Reading a nanobody interface, substitution by substitution

The starting design is a 125-residue nanobody modelled against protein-L-isoaspartate O-methyltransferase from Candidatus Venteria ishoeyi. Every structure and binding effect described here comes from computation, not from measurement.

Target sequence: MDIEQARFNMIEQQIRPWEVLEPTVLEAMSSIPREVFVPENFKQLAFSDTQIPLGHDEVMLEPRIIGRLLQALNISQNDDILEIGTGSAWLTALLAKLGHHVWSIDREISFTRQAESKLNQLCIENVTLETADIFDNYQSQTQYDVIVVTGSIPLSTSLFQELLKINGRLFVVTGSTPLMEAQCITRTSAETWTTENLFETHIPMLKGAPEPEAFVF

Starting nanobody: QVQLQESGGGLVQAGGSLRLSCAASGRIDSIENIGWFRKAPGKEREFVAAINWSDGRLYYADSVKGRFAFSRDNAKNTVYLQMNSLKPEDTAVYYCVAKVVTRLGRRRTEIEYYWGQGTQVTVSS

Predicted starting complex, target first:
């Protein structure tokens, strides 16, 4: 199967049937070549409905999950975006195409280095990459319109919610095996957040995430 | 809407005691948690103590366990924080905070935080 047919089949047979219908999302996923971001030894899986190993116990998420999160976040060209967990950078590139600017953070320097190379190859310039641990004294000087967390966390944390601008949206998967829920959290005022449960899924835990706490206020 | 009125702050010497009060009014049947946070100059706001409104379970930050005691008067919709063995490190503005949780639909939940005006606690050495 040639690459363009495989890409077409990914869109029409995996993504669209899973209720991803927004034209700008579908166009972005068609135009940013997923195969560029897949590790060499897994290139044959580029368009498969599967998680692709990246090393360091990290994965590249299924295309259908990426489609759903992009649609739920309702990204506009004016949105400033924080991505926590750069990984392969395919989602990073998609966020950059849809939004204004992407700050993308990963604790693994090999991921941020490879991301820089791939984004340069595609002439994607509106991305700032940082090698850092979001849970180790990370201090942002700004707030974001969109936050995406690409690994699961045991329980929702105010760390990410406080970084949202008013009307900002956060995608995060919370819980632990076997019960994880993808959620979209919207900050509707300075002290008000709305959580919507989107779907059940299973993705690797974000490294460095705090252990489940007995109490969250 | 929930309104919170704190009282009981003041100046005290190290080793002394103070009792903070927080009276809640308005839509109090929607409260999930009520409790205390504190903010010292140059530091981030930190959790102190809370009660889960429905089951009465109490929670304390490690820094105050054994020294602070949380209690509740349901007839007055008031919570209290008894602060004993106070240290200079306890100096802060203490805020009463209510977390209100509202179910908006089958898959949607809203969380809103209501804050009091704060009461100053100063512990001299």
């Amino acid at each position: 199967m040639d690459i363009e047919q495989a890409r077409f089949n990914m869109i029409e047979q995996q993504i669209r049937p899973w209720e991803v219908l927004e034209p700008t999302v579908l166009e972005a996923m068609s135009s940013i070549p997923r195969e560029v971001f897949v590790p060499e030894n897994f290139k044959q899986l580029a368009f498969s409905d599967t998680q692709i190993p990246l090393g360091h116990d990290e994965v590249m998420l299924e295309p259908r999950i990426i489609g759903r999160l992009l649609q739920a976040l309702n990204i506009s060209q004016n949105d400033d975006i924080l991505e926590i967990g750069t990984g392969s950078a395919w989602l990073t590139a998609l966020l950059a195409k849809l939004g204004h600017h992407v700050w993308s953070i990963d604790r693994e320097i090999s991921f941020t280095r490879q991301a820089e190379s791939k984004l340069n190859q595609l002439c994607i310039e509106n991305v700032t990459l940082e090698t850092a641990d979001i849970f180790d004294n990370y201090q942002s000087q700004t707030q974001y319109d969109v936050i995406v967390v690409t690994g699961s966390i045991p329980l929702s944390t105010s760390l990410f919610q406080e970084l949202l601008k008013i009307n900002g949206r956060l995608f995060v998967v919370t819980g632990s095996t076997p019960l994880m829920e993808a959620q979209c959290i919207t900050r509707t005022s300075a002290e008000t957040w709305t959580t919507e449960n989107l779907f059940e899924t299973h993705i690797p835990m974000l490294k460095g995430a705090p252990e489940p706490e007995a109490f969250v206020f | 809407q929930v309104q919170l009125q704190e009282s009981g702050g003041g100046l005290v010497q190290a080793g002394g005691s103070l009792r903070l009060s927080c009276a809640a009014s308005g839509r109090i049947d929607s409260i999930e948690n009520i409790g205390w946070f504190r903010k010292a100059p140059g530091k981030e706001r930190e959790f102190v103590a809370a009660i889960n409104w429905s089951d009465g379970r109490l929670y304390y930050a490690d820094s105050v366990k054994g020294r602070f005691a949380f209690s509740r008067d349901n007839a007055k919709n008031t919570v209290y924080l008894q602060m004993n063995s106070l240290k200079p490190e306890d100096t802060a503005v203490y805020y009463c905070v209510a977390k209100v949780v509202t179910r908006l639909g089958r898959r949607r939940t809203e969380i809103e935080y209501y804050w009091g005006q704060g009461t100053q606690v100063t512990v001299s050495s």

Residues are numbered sequentially along each chain, not by an antibody scheme. The nanobody holds the target in two places. Its CDR3 runs alongside a target strand, with binder R107, T109, I111 and Y113 making backbone hydrogen bonds to target N197, T195, W193 and E191, respectively. Between them, binder R108 rests against target E196, and binder E110 and E112 against target T192. Binder W115 adds a hydrogen bond to target E191.

The second hold is on the target's C-terminal tail. Binder N33, F37, F47, A50, V97, K99 and Y113 surround the terminal F217, while N33, F47, A50 and Y59 meet the nearby F215. This design is the first running best, and each candidate is made from the running best and compared with it.

1. Q: What happens with G35→L in CDR1 and V97→Y in CDR3?

A: The pair is predicted to be strongly deleterious. In the starting design, binder G35 only grazes target F217 and V97 sits against it, but the candidate has no reliable pose. Both substitutions add bulk beside the same ring, so crowding is a plausible cause, though their effects cannot be separated. The starting design stays.

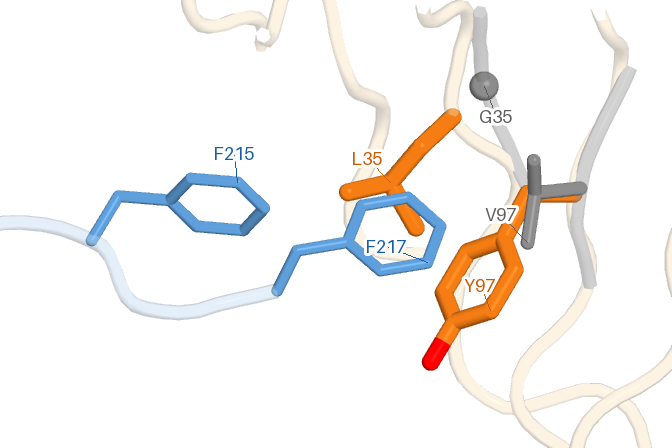
V97→Y and G35→L near target F215 and F217, overlaid on the earlier pose, with old side chains gray, new ones orange and target residues blue. In every panel, a dashed line is a polar contact in that particular model; a bond that most other predictions lack is treated as absent in the text.

2. Q: How does the design respond to I34→L in CDR1 and R107→N in CDR3?

A: This candidate comes out ahead in the prediction. Binder position 34 makes only glancing contact with target F217 in either form, and N107 keeps the backbone hydrogen bond that arginine made to target N197. Such a bond does not need a long, charged side chain. The unchanged contacts do not explain the gain, and neither substitution can claim it alone. Both enter the running best.

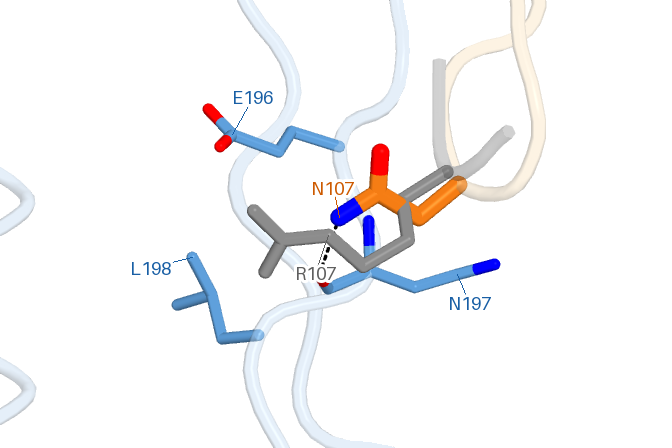
R107→N beside target E196, N197 and L198.

3. Q: What comes of N107→S together with E112→R, both in CDR3?

A: The combination is predicted to be neutral. Binder S107 retains the backbone bond to target N197 and adds a hydrogen bond to E196, while R112 lies against target T192 as the glutamate did. An extra hydrogen bond need not pay, since polar groups give up bonds to water to form it. The substitutions might also offset each other. Neither is kept.

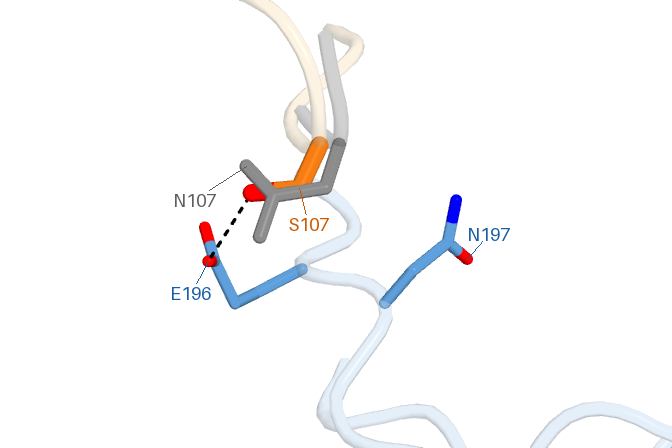
N107→S with target E196 and N197.

4. Q: Suppose Y59→F in CDR2 is combined with V97→F in CDR3?

A: Computed binding drops sharply. Binder Y59 had contacted target F215 and V97 had contacted F217, and now the complex cannot be placed with confidence. The first substitution removes only a hydroxyl, whereas the second puts a ring where a small branched side chain was. That makes position 97 the likelier culprit, as in candidate 1, but it is not isolated in either case. The running best is unchanged.

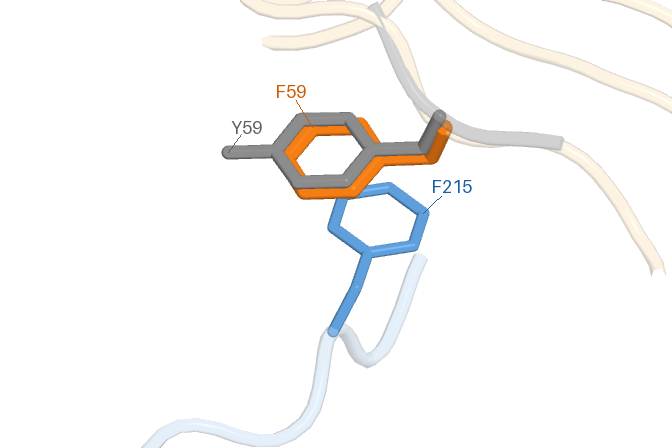
Y59→F near target F215, overlaid on the earlier pose.

5. Q: What does K99→I do in CDR3?

A: It is predicted to impair binding. Binder K99 lies against target F217, and isoleucine touches both F217 and F215, so lost contact is not the obvious explanation. Lysine offers a flexible hydrocarbon stem and a positive tip, which may suit a terminal residue with an aromatic ring and a free carboxylate better than a short, branched side chain does. K99 is retained.

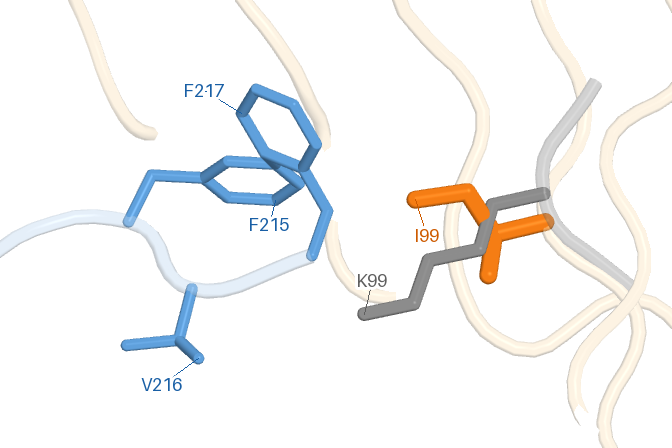
K99→I beside target F215, V216 and F217.

6. Q: And the charge reversal E110→K in CDR3?

A: This candidate falls far behind in the prediction. Binder E110 rests on target T192 in the middle of the paired strand, and with lysine no dependable pose emerges. Because the substitution stands alone, it shows that the model is sensitive to this position. The negative charge or the shape of glutamate may matter, although contact with a threonine does not say why. E110 stays.

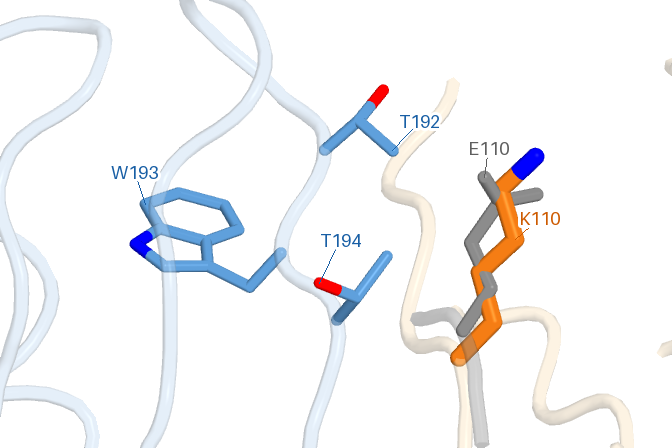
E110→K near target T192, W193 and T194, overlaid on the earlier pose.

7. Q: What about E112→K, two residues further along CDR3?

A: Computed binding goes up. Binder position 112 meets target T192 both before and after. Target E191 is close by, so exchanging a negative charge for a positive one may ease repulsion, though no salt bridge appears. Arginine here brought no net gain in candidate 3, but it came with a second substitution, so charge remains a tentative explanation. K112 joins the running best.

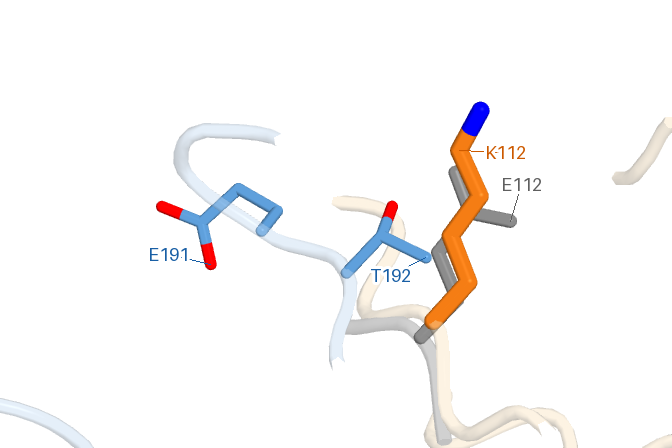
E112→K beside target E191 and T192.

8. Q: How do R108→I and I111→T fare together in CDR3?

A: They are predicted to be beneficial. Binder I108 rests against target E196, as arginine did, and T111 preserves the backbone hydrogen bond to target W193. Isoleucine and threonine both branch at the beta carbon and favor extended backbones, so a better-formed strand is one possibility. Position 111 was already branched, however, and the contacts do not reveal which substitution matters. Both are carried forward.

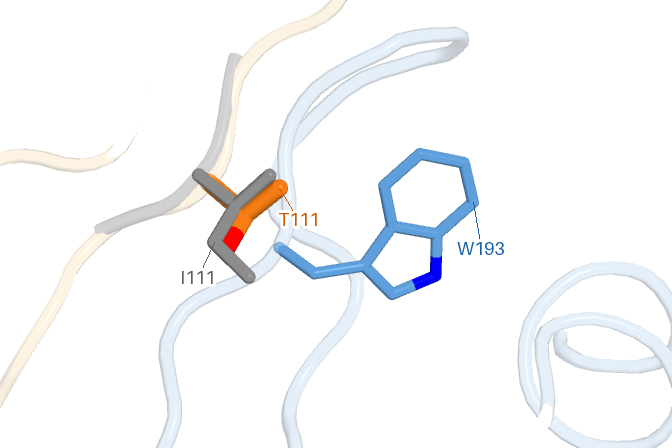
I111→T next to target W193.

9. Q: What follows from Y59→K in CDR2?

A: The substitution is predicted to be harmless, but no gain. Like tyrosine, binder K59 contacts target F215, and it adds a salt bridge to E213 and a hydrogen bond to the F215 backbone. Binder N52 now reaches target F215, R57 reaches A214, and K99 bonds to the V216 backbone. In exchange, binder F47 loses F215, and Y113 loses its hydrogen bond to the F217 backbone. The gains and losses around the tail seem to cancel, and Y59 remains.

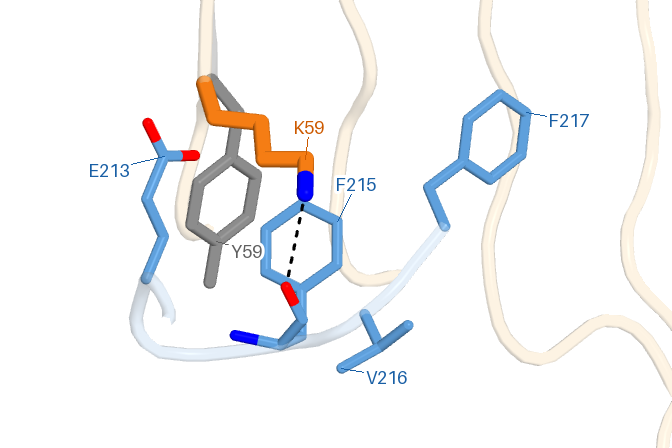
Y59→K with target E213, F215, V216 and F217.

10. Q: What is the effect of G35→R in CDR1?

A: It is predicted to be very harmful, and the pose shifts. Where glycine just brushed target F217, binder R35 contacts L155 and hydrogen-bonds to S156. Binder E44 picks up target Q139, and F47 meets L155 and P210, but N33 loses both tail phenylalanines and F37 loses F217. Glycine probably leaves room for the terminal ring, which would also fit the result with leucine in candidate 1. G35 is kept.

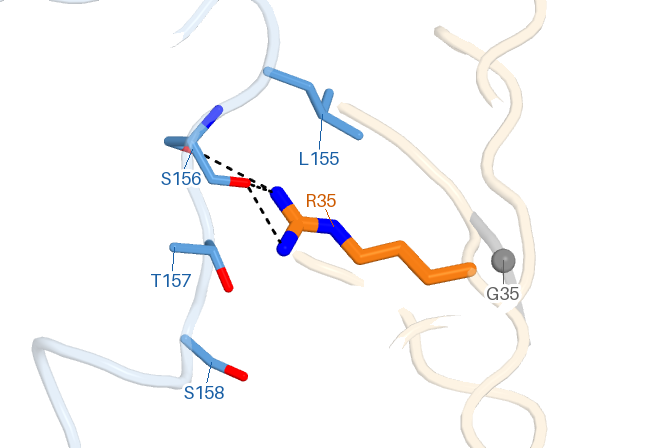
G35→R with target L155, S156, T157 and S158, the old binder overlaid on the new pose.

11. Q: Where do T109→P and E110→M in CDR3 lead?

A: The candidate comes out well behind in the prediction, by a large margin. In the running best, binder T109 pairs with the backbone of target T195, and E110 touches T192 and T194. No trustworthy pose remains after the change. Proline has no amide hydrogen to donate and tends to interrupt strands, while methionine removes the charge at an already sensitive position. Either could be responsible, and neither is adopted.

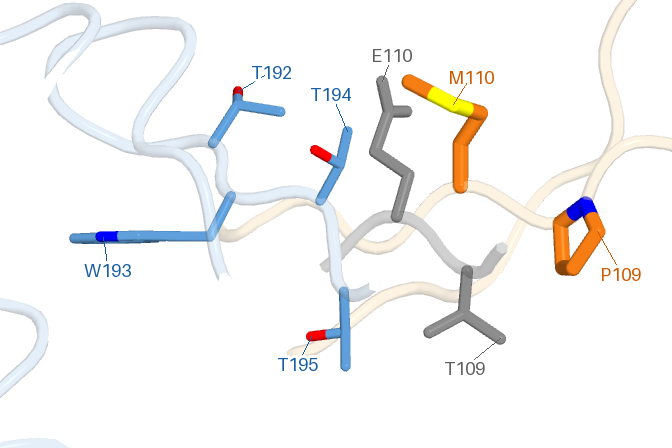
E110→M and T109→P near target T192, W193, T194 and T195, overlaid on the earlier pose.

12. Q: What difference does I108→T make in CDR3?

A: Computed binding holds about level. Binder I108 sits against target E196, whereas the smaller threonine only skims T195 and E196. Close hydrophobic packing therefore seems unnecessary here, and the beta branch that both residues share may be enough. The running best keeps I108.

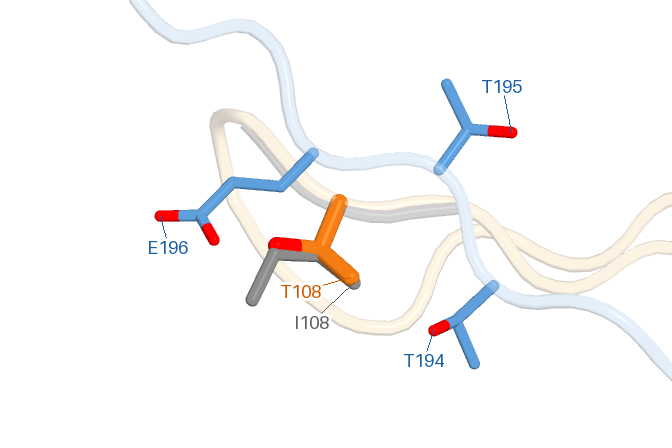
I108→T beside target T194, T195 and E196.

13. Q: And V97→I in CDR3?

A: This substitution is predicted to be neutral. Binder position 97 contacts target F217 with either side chain. The pocket apparently accepts an extra methylene without rewarding it. Set beside candidates 1 and 4, this suggests room for a modest aliphatic residue but perhaps not for a ring. V97 stays.

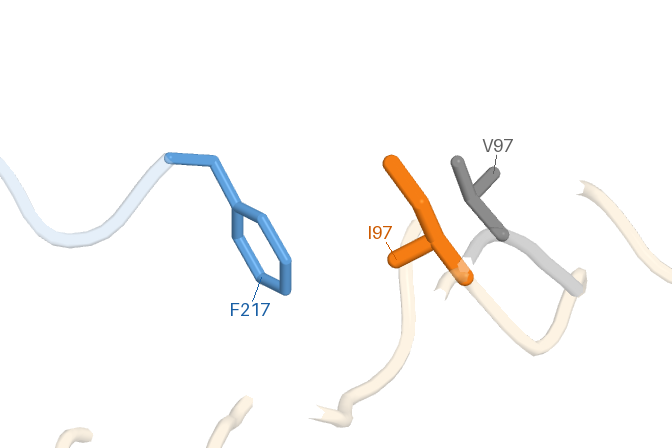
V97→I next to target F217.

14. Q: What results from K99→L with E110→H, both in CDR3?

A: The pair is predicted to impair binding severely. Binder K99 had met target F217, and E110 had met T192 and T194, but the candidate's placement is too uncertain to read new contacts. Each position has already suffered from a different single substitution, so both holds may be weakened at once. The running best stands.

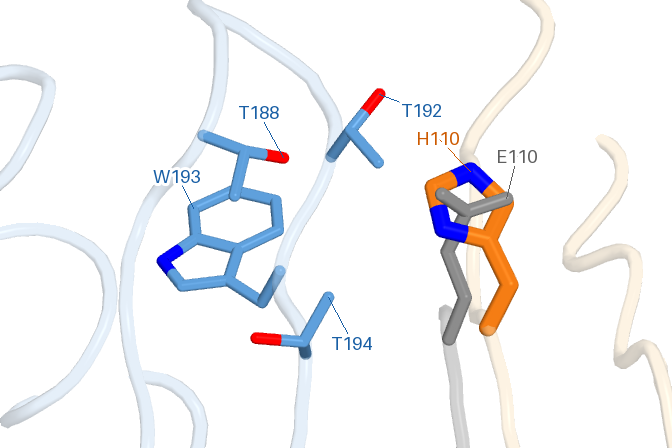
E110→H near target T188, T192, W193 and T194, overlaid on the earlier pose.

15. Q: How does CDR1 take N33→I along with L34→I?

A: The candidate finishes about even in the prediction. Binder N33 touched target F215 and F217, whereas I33 touches V216 and F217. Position 34, back to its original isoleucine, still hardly meets F217. Binder F47 and Y59 also switch from F215 to V216, and A50 loses F215. The tail seems able to offer either hydrophobic neighbor as long as F217 stays in place. Neither substitution is taken up.

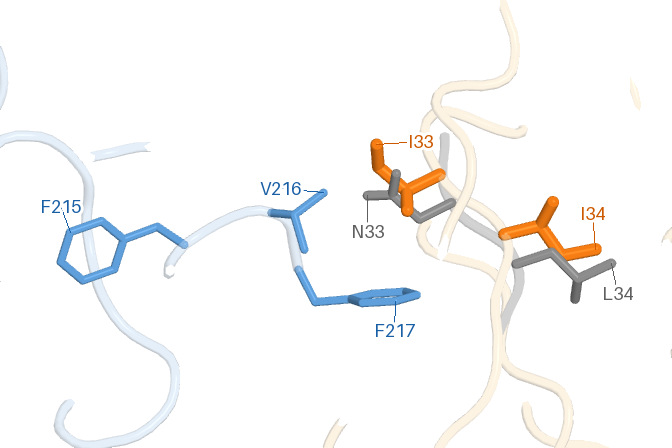
N33→I and L34→I with target F215, V216 and F217.

16. Q: What happens when Y59→W in CDR2 accompanies E110→P in CDR3?

A: Computed binding goes down steeply. Binder Y59 had rested on target F215 and E110 on T192 and T194, and the model finds no convincing pose for the candidate. Tryptophan adds bulk by the tail, while proline removes the glutamate and constrains the paired strand. Earlier results cast more suspicion on position 110, though tryptophan is not tested alone. The running best does not change.

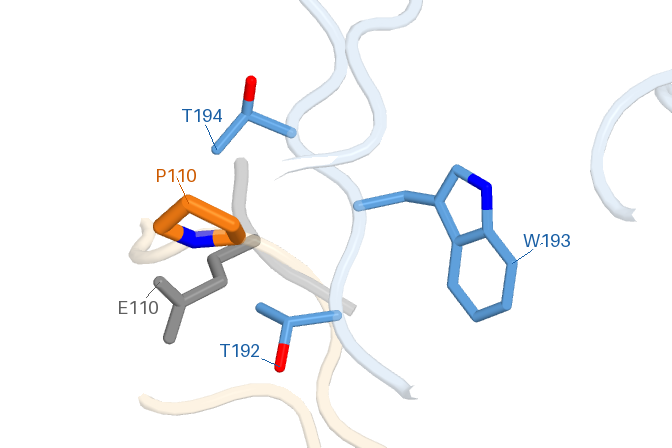
E110→P near target T192, W193 and T194, overlaid on the earlier pose.

The best design overall is candidate 8, which carries I34→L, R107→N, R108→I, I111→T and E112→K. It comes out far ahead of the start in the prediction, and its interface is modelled with confidence. It retains both original holds and also shows a salt bridge from binder framework residue R45 to target E162.

Final nanobody: QVQLQESGGGLVQAGGSLRLSCAASGRIDSIENLGWFRKAPGKEREFVAAINWSDGRLYYADSVKGRFAFSRDNAKNTVYLQMNSLKPEDTAVYYCVAKVVTRLGRNITETKYYWGQGTQVTVSS

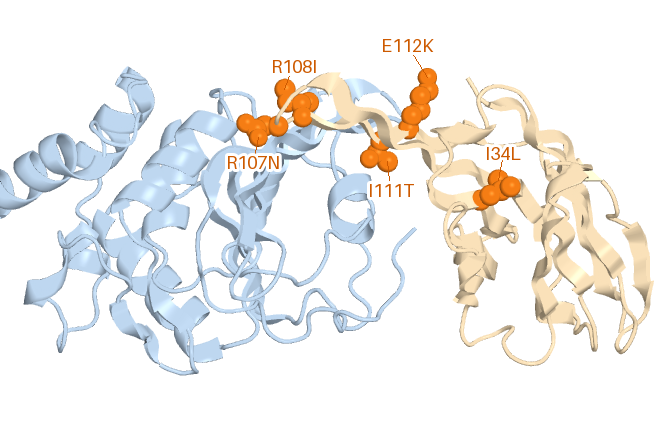
The whole final complex, with the target pale blue, the binder pale orange and side chains that differ from the start as orange spheres.

What does this target want from a binder? The predictions favor an extended CDR3 whose positions 107, 109, 111 and 113 pair through the backbone with the target stretch from E191 to N197. Along it they favor glutamate at 110, lysine at 112 and isoleucine or threonine at 108. N107 and T111 belong to the best design, although each arrived with another substitution. Every candidate that replaces E110 loses a reliable pose, as does each that puts proline in this strand, though those prolines never come alone.

Around target F217, the predictions favor glycine at binder position 35, valine or isoleucine at 97 and lysine at 99, with the aromatic F37, F47 and Y113, never varied here, completing the pocket. There is more latitude near target F215, where binder position 59 accepts tyrosine or lysine. They argue against bulk at 35, an aliphatic replacement at 99 and, less certainly, a ring at 97. Above all, they favor preserving the strand pairing and the space for F217 over collecting new contacts.